# Substitutions in a nanobody directed at a bacterial DUF4258 protein

## The starting design

The starting design is a nanobody (VHH) that lies against the C-terminal stretch of a bacterial DUF4258 domain-containing protein and reaches across to a neighbouring helix.

Target sequence: MKRQRWPEWWDWELELSPHLFKRMVDRGFSELDLRMMLEHSRGYRPDIVEGQWVIVTSHRRRTWEVIVEPDFDAERLVVITAYPCWES

Starting nanobody: QVQLVETGGGLVQAGGSLRLSCVASGGTSSIKTIGWFRQAPGKERDFVAGIFWYDSSTYYQDSVKGRFTISRDNAKNTVYLQMNSLKPEDTAVYYCKALVPASTGTGDVENVWGRGTLVTVSS

Structure prediction before any mutation:
């Protein structure tokens, strides 16, 4: 069993960055796909970039990661990017 | 900037084995994943096997599962692809790819590709 402990910021309102919309086109996912990826995440870990987190998930039967940054001042979860782990 | 160099390709008989190496250099502490991909003539580049840098967990394309093994030597910054029970349909140029943080510093990612190494499996 993979136990998922949610951090304080997990349920905060999402903020979708302008760069994310470009990645939706480039990497072929919609805002609905993004929300589903977050809702069905398998786990999370701190990212290499300080203050950011990696959310591990699936999309179209492939492993994807979503990078988020909690904004504690605004109580919003900024979505930085999303990408498939194993595509060219 | 991360750089990748593949070695170990060559000609081998069906049923044989080869081990490919992908040596990473430059900024290797920032690598998120390393994956092997292959491209047969006239086809698109397809995923073969991958490894997550943070926990060394592995993933495989179904057609190579049980025959190929991806592994990592942290001390040498090297990822291996052990290819056993090779078939003519495994003939391709094999590429190593790293997923790394983008140079923009935003937390986005970008791909870094090696030059590729040719594997030919004769019947």
């Amino acid at each position: 069993m993979k136990r998922q402990r949610w951090p304080e910021w997990w349920d905060w309102e999402l903020e979708l960055s302008p760069h994310l919309f470009k990645r939706m086109v480039d990497r072929g996912f919609s805002e609905l796909d993004l929300r589903m990826m977050l809702e069905h995440s398998r786990g999370y870990r701190p990212d290499i970039v300080e203050g950011q987190w990696v959310i591990v998930t699936s999309h179209r039967r492939r492993t994807w990661e979503v990078i988020v940054e909690p904004d504690f001042d605004a109580e919003r979860l900024v979505v930085i990017t999303a990408y498939p782990c194993w595509e060219s | 900037q991360v750089q990748l160099v593949e070695t170990g390709g060559g000609l081998v008989q069906a049923g044989g084995s080869l081990r490919l190496s992908c040596v990473a250099s430059g900024g290797t502490s920032s690598i998120k994943t390393i994956g092997w991909f292959r491209q047969a003539p006239g086809k698109e580049r397809d995923f073969v096997a991958g490894i997550f840098w943070y926990d060394s967990s592995t993933y495989y394309q179904d057609s190579v599962k049980g025959r190929f093994t991806i592994s990592r030597d942290n001390a040498k910054n090297t990822v291996y692809l052990q290819m056993n029970s090779l078939k003519p349909e495994d003939t391709a140029v094999y590429y190593c790819k790293a997923l790394v943080p983008a140079s923009t510093g935003t937390g986005d990612v970008e791909n870094v590709w090696g030059r590729g190494t040719l594997v030919t499996v004769s019947s």

Residues are numbered sequentially along each chain, not by an antibody scheme. Structures and outcomes alike come from a prediction model's assessment of the interface, not from measurement.

The binder's T33, F37, F47, F52 and Y59 gather around target W86. In CDR3, L99 and V109 rest on target Y83, while D108 forms salt bridges with the target's helical R23 and R27. K32 in CDR1 pairs with target D47. Each step modifies the incumbent, the best design so far.

## Step 1: K32Y + G50F + D108R

Relative to the incumbent, K32Y + G50F + D108R is predicted to bind far worse, and no reliable pose emerges. The binder gives up the charges that pair with target D47, R23 and R27, and gains a ring beside target W86. An arginine facing two arginines is a plausible liability, though its effect is not isolated.

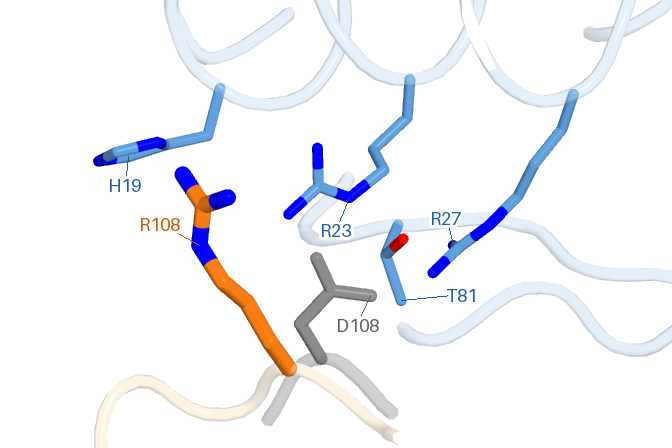
D108R, laid onto the earlier pose, near target H19, R23, R27 and T81, with the old side chain gray, the new one orange and target residues blue. In every panel, a dashed line is a polar contact in that particular model; some don't hold up in repeat predictions, and the text doesn't count them.

## Step 2: K32S + Y54D + G107I

K32S + Y54D + G107I is predicted to render the binder much less potent. Serine cannot keep the salt bridge to target D47, aspartate removes the CDR2 ring lying on target R45, and isoleucine adds a branched side chain near target I80. Without a dependable pose, their contributions cannot be separated.

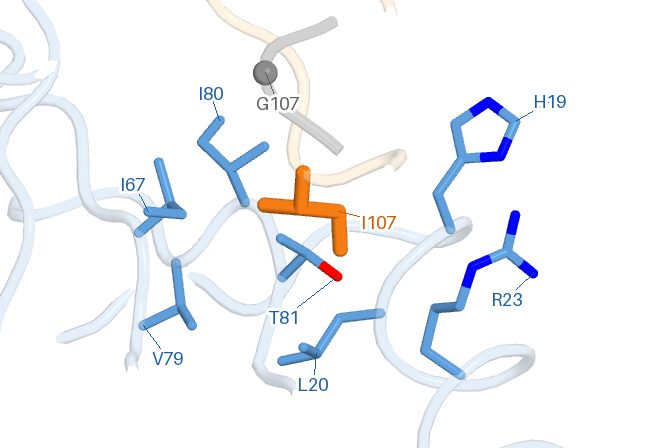
G107I, laid onto the earlier pose, near target H19, I67, I80 and T81.

## Step 3: I31L + Y54A + N111Q

When I31L + Y54A + N111Q is applied, predicted contact with the target weakens sharply, leaving the pose uncertain. The binder's I31 only grazes target I48, and its N111 only grazes target E87 and S88. Losing the tyrosine against target R45 is thus the most apparent cost, although that is an inference.

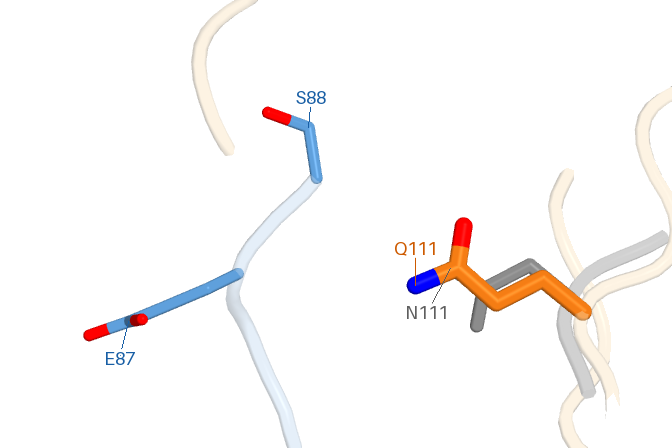
N111Q beside target E87 and S88.

## Step 4: G50R + Y54F + D108R

Against the incumbent, G50R + Y54F + D108R is expected to bind far worse, with no settled pose. Phenylalanine retains a ring for target R45, but one arginine arrives beside target W86 and another again reverses the charge facing target R23 and R27.

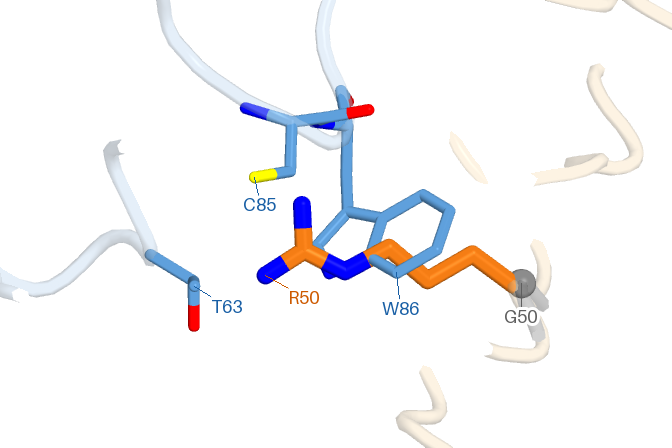
G50R, laid onto the earlier pose, near target T63, C85 and W86.

## Step 5: K97R

K97R renders the binder more potent in the prediction and gives a new incumbent. At the base of CDR3, lysine hydrogen-bonds to the backbone of target E87; arginine bonds to that of C85 instead. Its longer reach and multiple donors may suit this exposed backbone better. Binder D108 also gains packing against target H19.

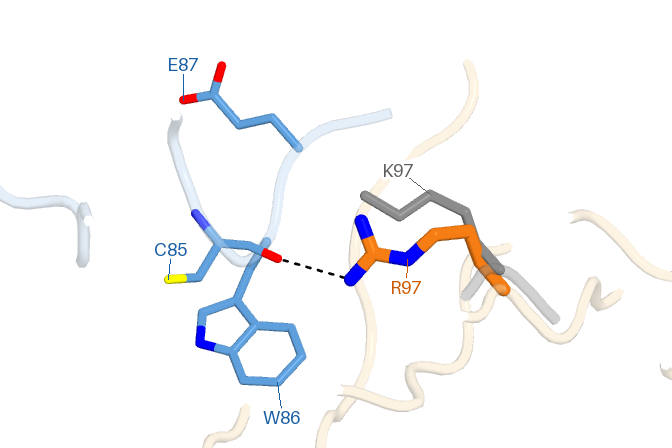
K97R beside target C85, W86 and E87.

## Step 6: Y54V + T106H + D108F

With Y54V + T106H + D108F, modelled contact weakens greatly and no trustworthy pose remains. Phenylalanine can replace neither the aspartate's salt bridges nor its hydrogen bonds to target H19 and T81. The binder also loses its ring on target R45 and places a histidine near target H19.

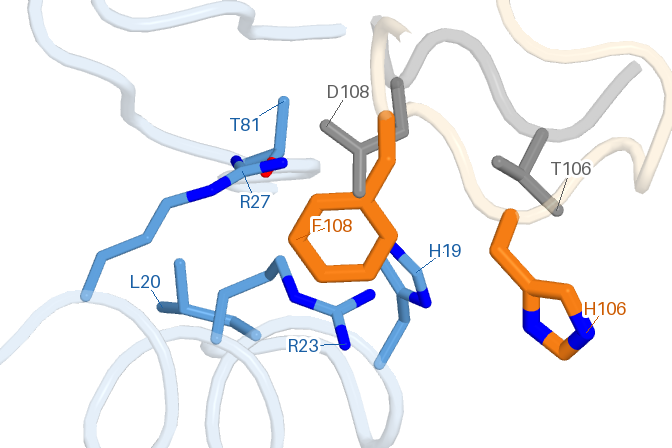
D108F and T106H, laid onto the earlier pose, near target H19, R23, R27 and T81.

## Step 7: F52Y + Y59M + G107R

Relative to the incumbent, F52Y + Y59M + G107R is predicted to bind about the same, and is not kept. In CDR2, Y52 adds a hydrogen bond to target W86 but no longer packs against C85, while M59 preserves contact with W86. In CDR3, R107 pairs with target E69 and lies against I80. These new contacts bring no evident net gain.

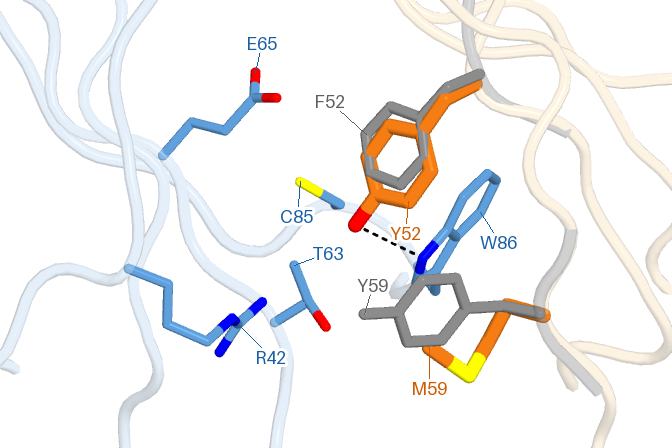
F52Y and Y59M near target T63, E65, C85 and W86.

## Step 8: S30R + F52G + R97K

S30R + F52G + R97K makes the binder far less potent by prediction. Binder position 30 remains marginal to target I48, but glycine removes the ring covering target C85 and W86, and lysine returns to the backbone of target E87. New packing of binder T33 and L99 on C85 apparently cannot compensate.

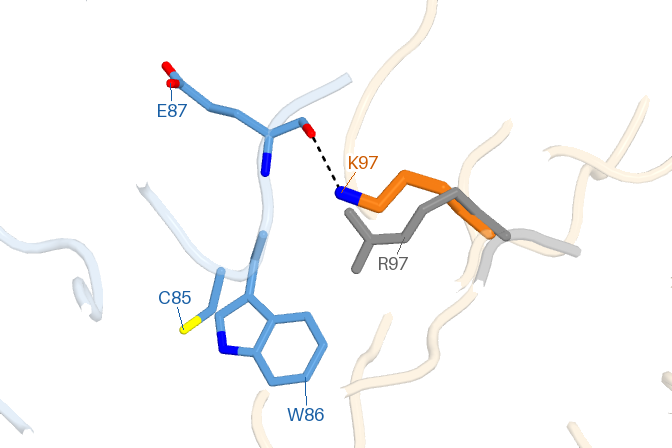
R97K beside target C85, W86 and E87.

## Step 9: G50M + L99I + T106S

When G50M + L99I + T106S is applied, computed contact falls off steeply and the pose is unresolved. Isoleucine reshapes the side chain resting on target Y83, methionine adds bulk beside target W86, and serine trims a light contact near target H19. The contacts do not identify a cause.

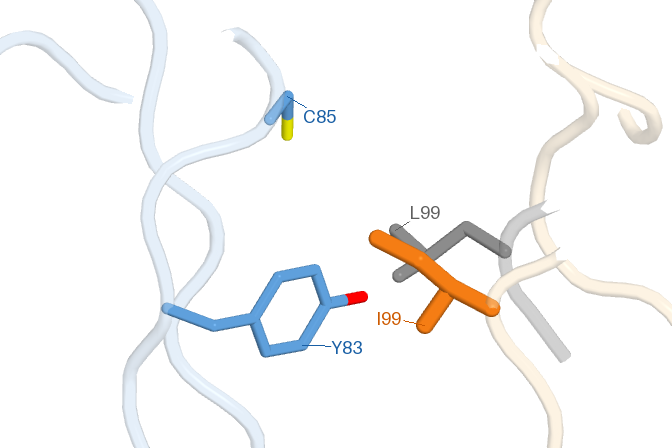
L99I beside target Y83 and C85.

## Step 10: D108Y

Compared with the incumbent, D108Y is expected to bind far worse, and yields no credible pose. This single substitution isolates the aspartate's position. A small carboxylate can engage target R23, R27, H19 and T81 together, whereas tyrosine is bulky and neutral. A need for that acid would also fit the arginine and phenylalanine variants.

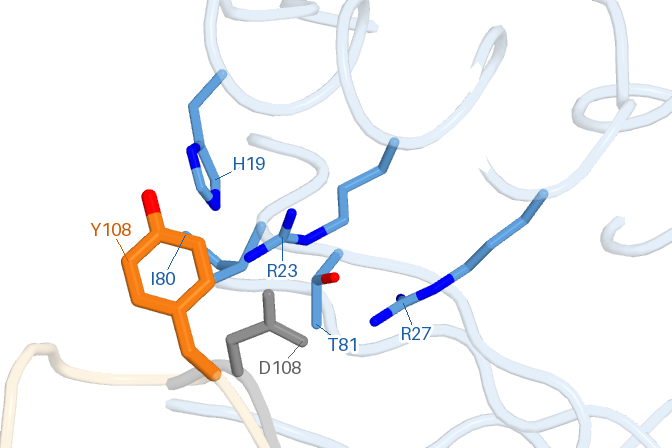
D108Y near target H19, R23, R27 and T81.

## Step 11: Y54K + L99W + T106G

Y54K + L99W + T106G is expected to leave the binder much less potent, and its placement is unreliable. Lysine brings a like charge toward target R45, tryptophan may crowd target Y83, and glycine removes a side chain near target H19. Any of these could contribute.

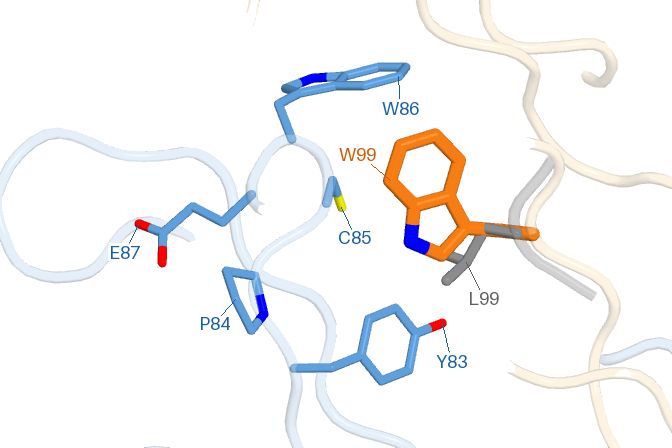
L99W, laid onto the earlier pose, near target Y83, P84 and C85.

## Step 12: Y59L + G107L + N111T

Under Y59L + G107L + N111T, predicted contact weakens severely, with no clear pose. The binder loses a ring against target W86, gains a leucine near target I80 and alters a peripheral contact with E87 and S88. Since step 7 tolerates methionine at 59 and arginine at 107, neither ring loss nor added bulk alone explains this.

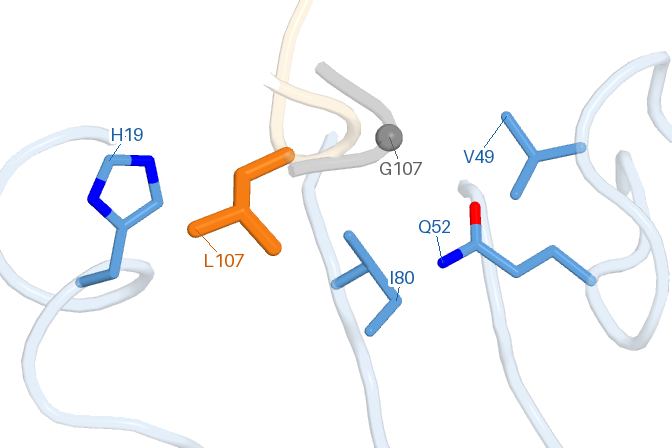
G107L near target H19, V49, Q52 and I80.

## Step 13: G107R

Relative to the incumbent, G107R is computed to bind about equally well, and the glycine stays. Arginine again pairs with target E69 and packs against I80. However, binder D108 loses its contacts with target H19 and its packing on T81, while gaining packing on R23. The gains and losses may simply cancel.

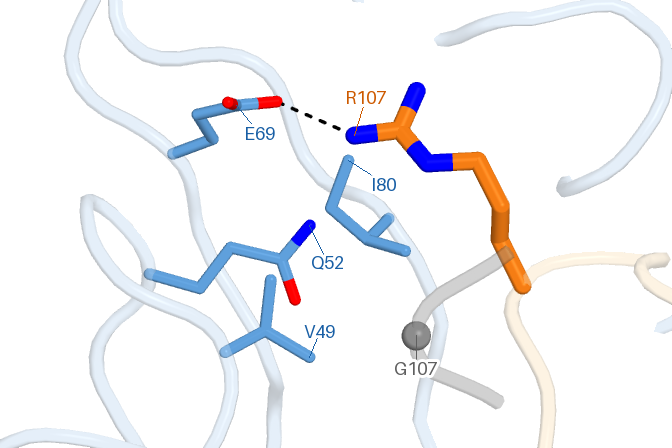
G107R near target V49, Q52, E69 and I80.

## Step 14: P101R + S103P + G105S

P101R + S103P + G105S raises the binder's predicted potency and becomes the incumbent. In CDR3, R101 keeps the proline's contact with target I48 and adds a salt bridge to D47 and a hydrogen bond to Q52. Binder positions 103 and 105 previously make no stable contact; now P103 brushes target I48 and V49, and S105 forms a backbone hydrogen bond with Q52.

Elsewhere, binder K32 pairs with target E65, despite approaching the like charge of R45, and T33 bonds to the backbone of target C85. Binder F37 leaves target W86, and D108 leaves H19. Better anchoring on the target's D47–Q52 loop plausibly explains the gain, which belongs to the three substitutions jointly.

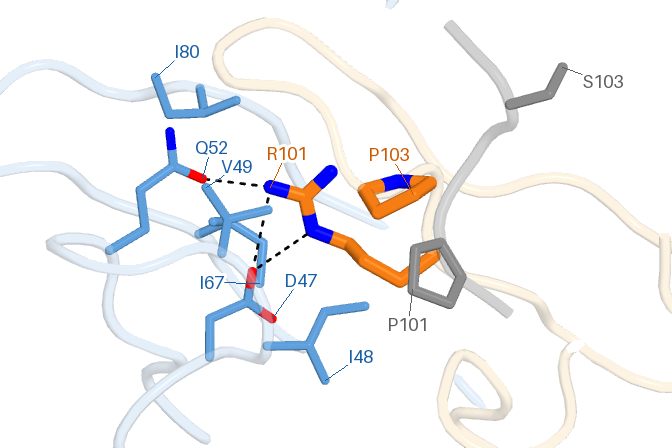
P101R and S103P near target D47, I48, V49 and Q52.

## Step 15: R97K + T106S + N111D

When R97K + T106S + N111D is applied, contact is expected to weaken. K97 loses the bond to the backbone of target C85, S106 loses the threonine's packing on target H19 and backbone bond to R23, and D111 makes no lasting contact. Binder K32 and T33 also release target D47 and W86, and new packing on target V56, Y83 and C85 seems insufficient to offset these losses.

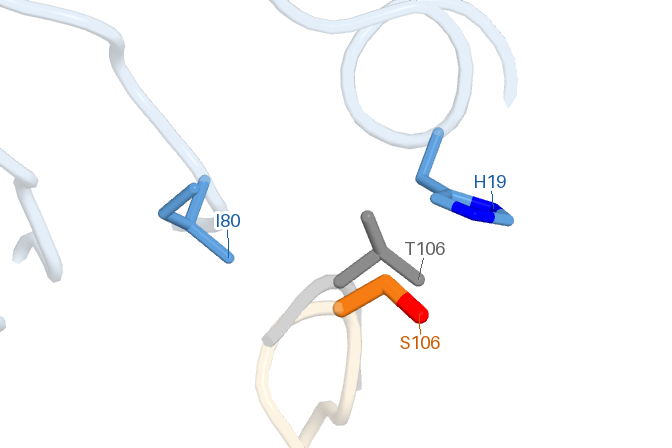
T106S beside target H19 and I80.

## Step 16: S30G + G50W + F52Y

Relative to the incumbent, S30G + G50W + F52Y is predicted to bind better, and takes its place. Where glycine scarcely reaches target W86, W50 packs against it and hydrogen-bonds to the backbone of E87. Y52 leaves W86, keeps target T63 and C85, and adds V56 and E65, hydrogen-bonding to the latter. G30 remains peripheral. Binder K32, T33 and F37 lose contacts with target D47, W86 and E87, respectively.

The two rings appear to divide the surface between them, although neither is isolated. Earlier variants with phenylalanine, arginine or methionine at 50 fare poorly, but each carries other substitutions.

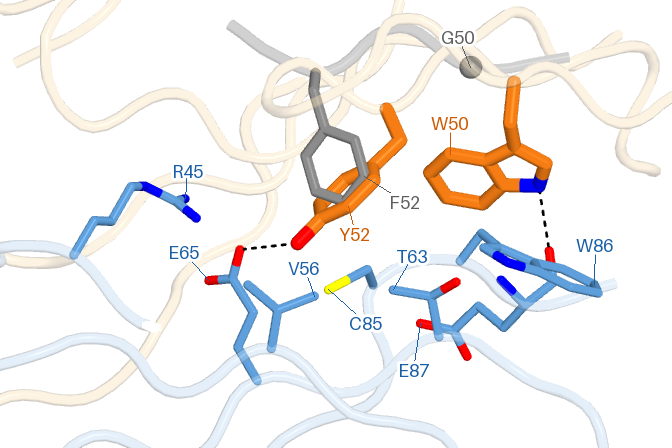
F52Y and G50W near target V56, T63, E65, C85, W86 and E87.

## The resulting design

The best design overall carries S30G + G50W + F52Y + K97R + P101R + S103P + G105S. It is predicted to bind far better than the start, with a confidently modelled interface in which R97 now forms a salt bridge with target E87.

Resulting nanobody: QVQLVETGGGLVQAGGSLRLSCVASGGTSGIKTIGWFRQAPGKERDFVAWIYWYDSSTYYQDSVKGRFTISRDNAKNTVYLQMNSLKPEDTAVYYCRALVRAPTSTGDVENVWGRGTLVTVSS

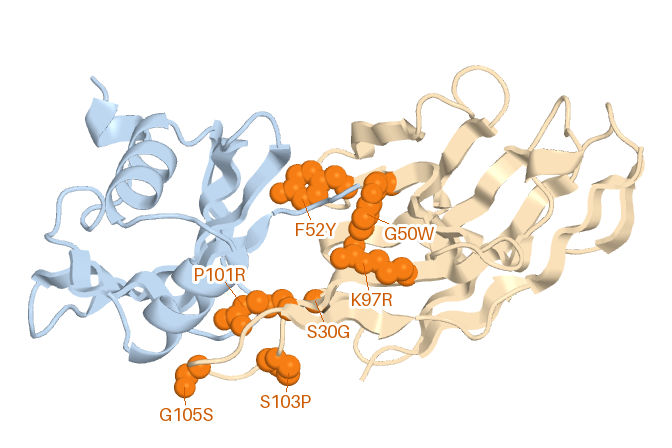
The whole complex, target pale blue and binder pale orange, with side chains that differ from the start as orange spheres.

## What the target asks of a binder

The predictions favor a small acid at binder position 108, facing target R23 and R27, and arginine over lysine at 97, beside target C85–E87. These preferences rest on single substitutions.

From combined changes, they favor tryptophan at binder 50 and tyrosine at 52 to cover target W86 and the strand residues V56, T63 and E65. They also favor arginine at 101, with P103 and S105, against the target's D47–Q52 loop. The best design retains binder K32 at target E65, Y54 at R45, Y59 at W86, L99 and V109 at Y83, and T106 at H19.

The changes to avoid are aromatic or positive residues at binder 108 and, less certainly, removal of the rings at 52 and 54 or reshaping of L99. An added salt bridge is not enough in itself, as arginine at 107 reaches target E69 without predicted benefit.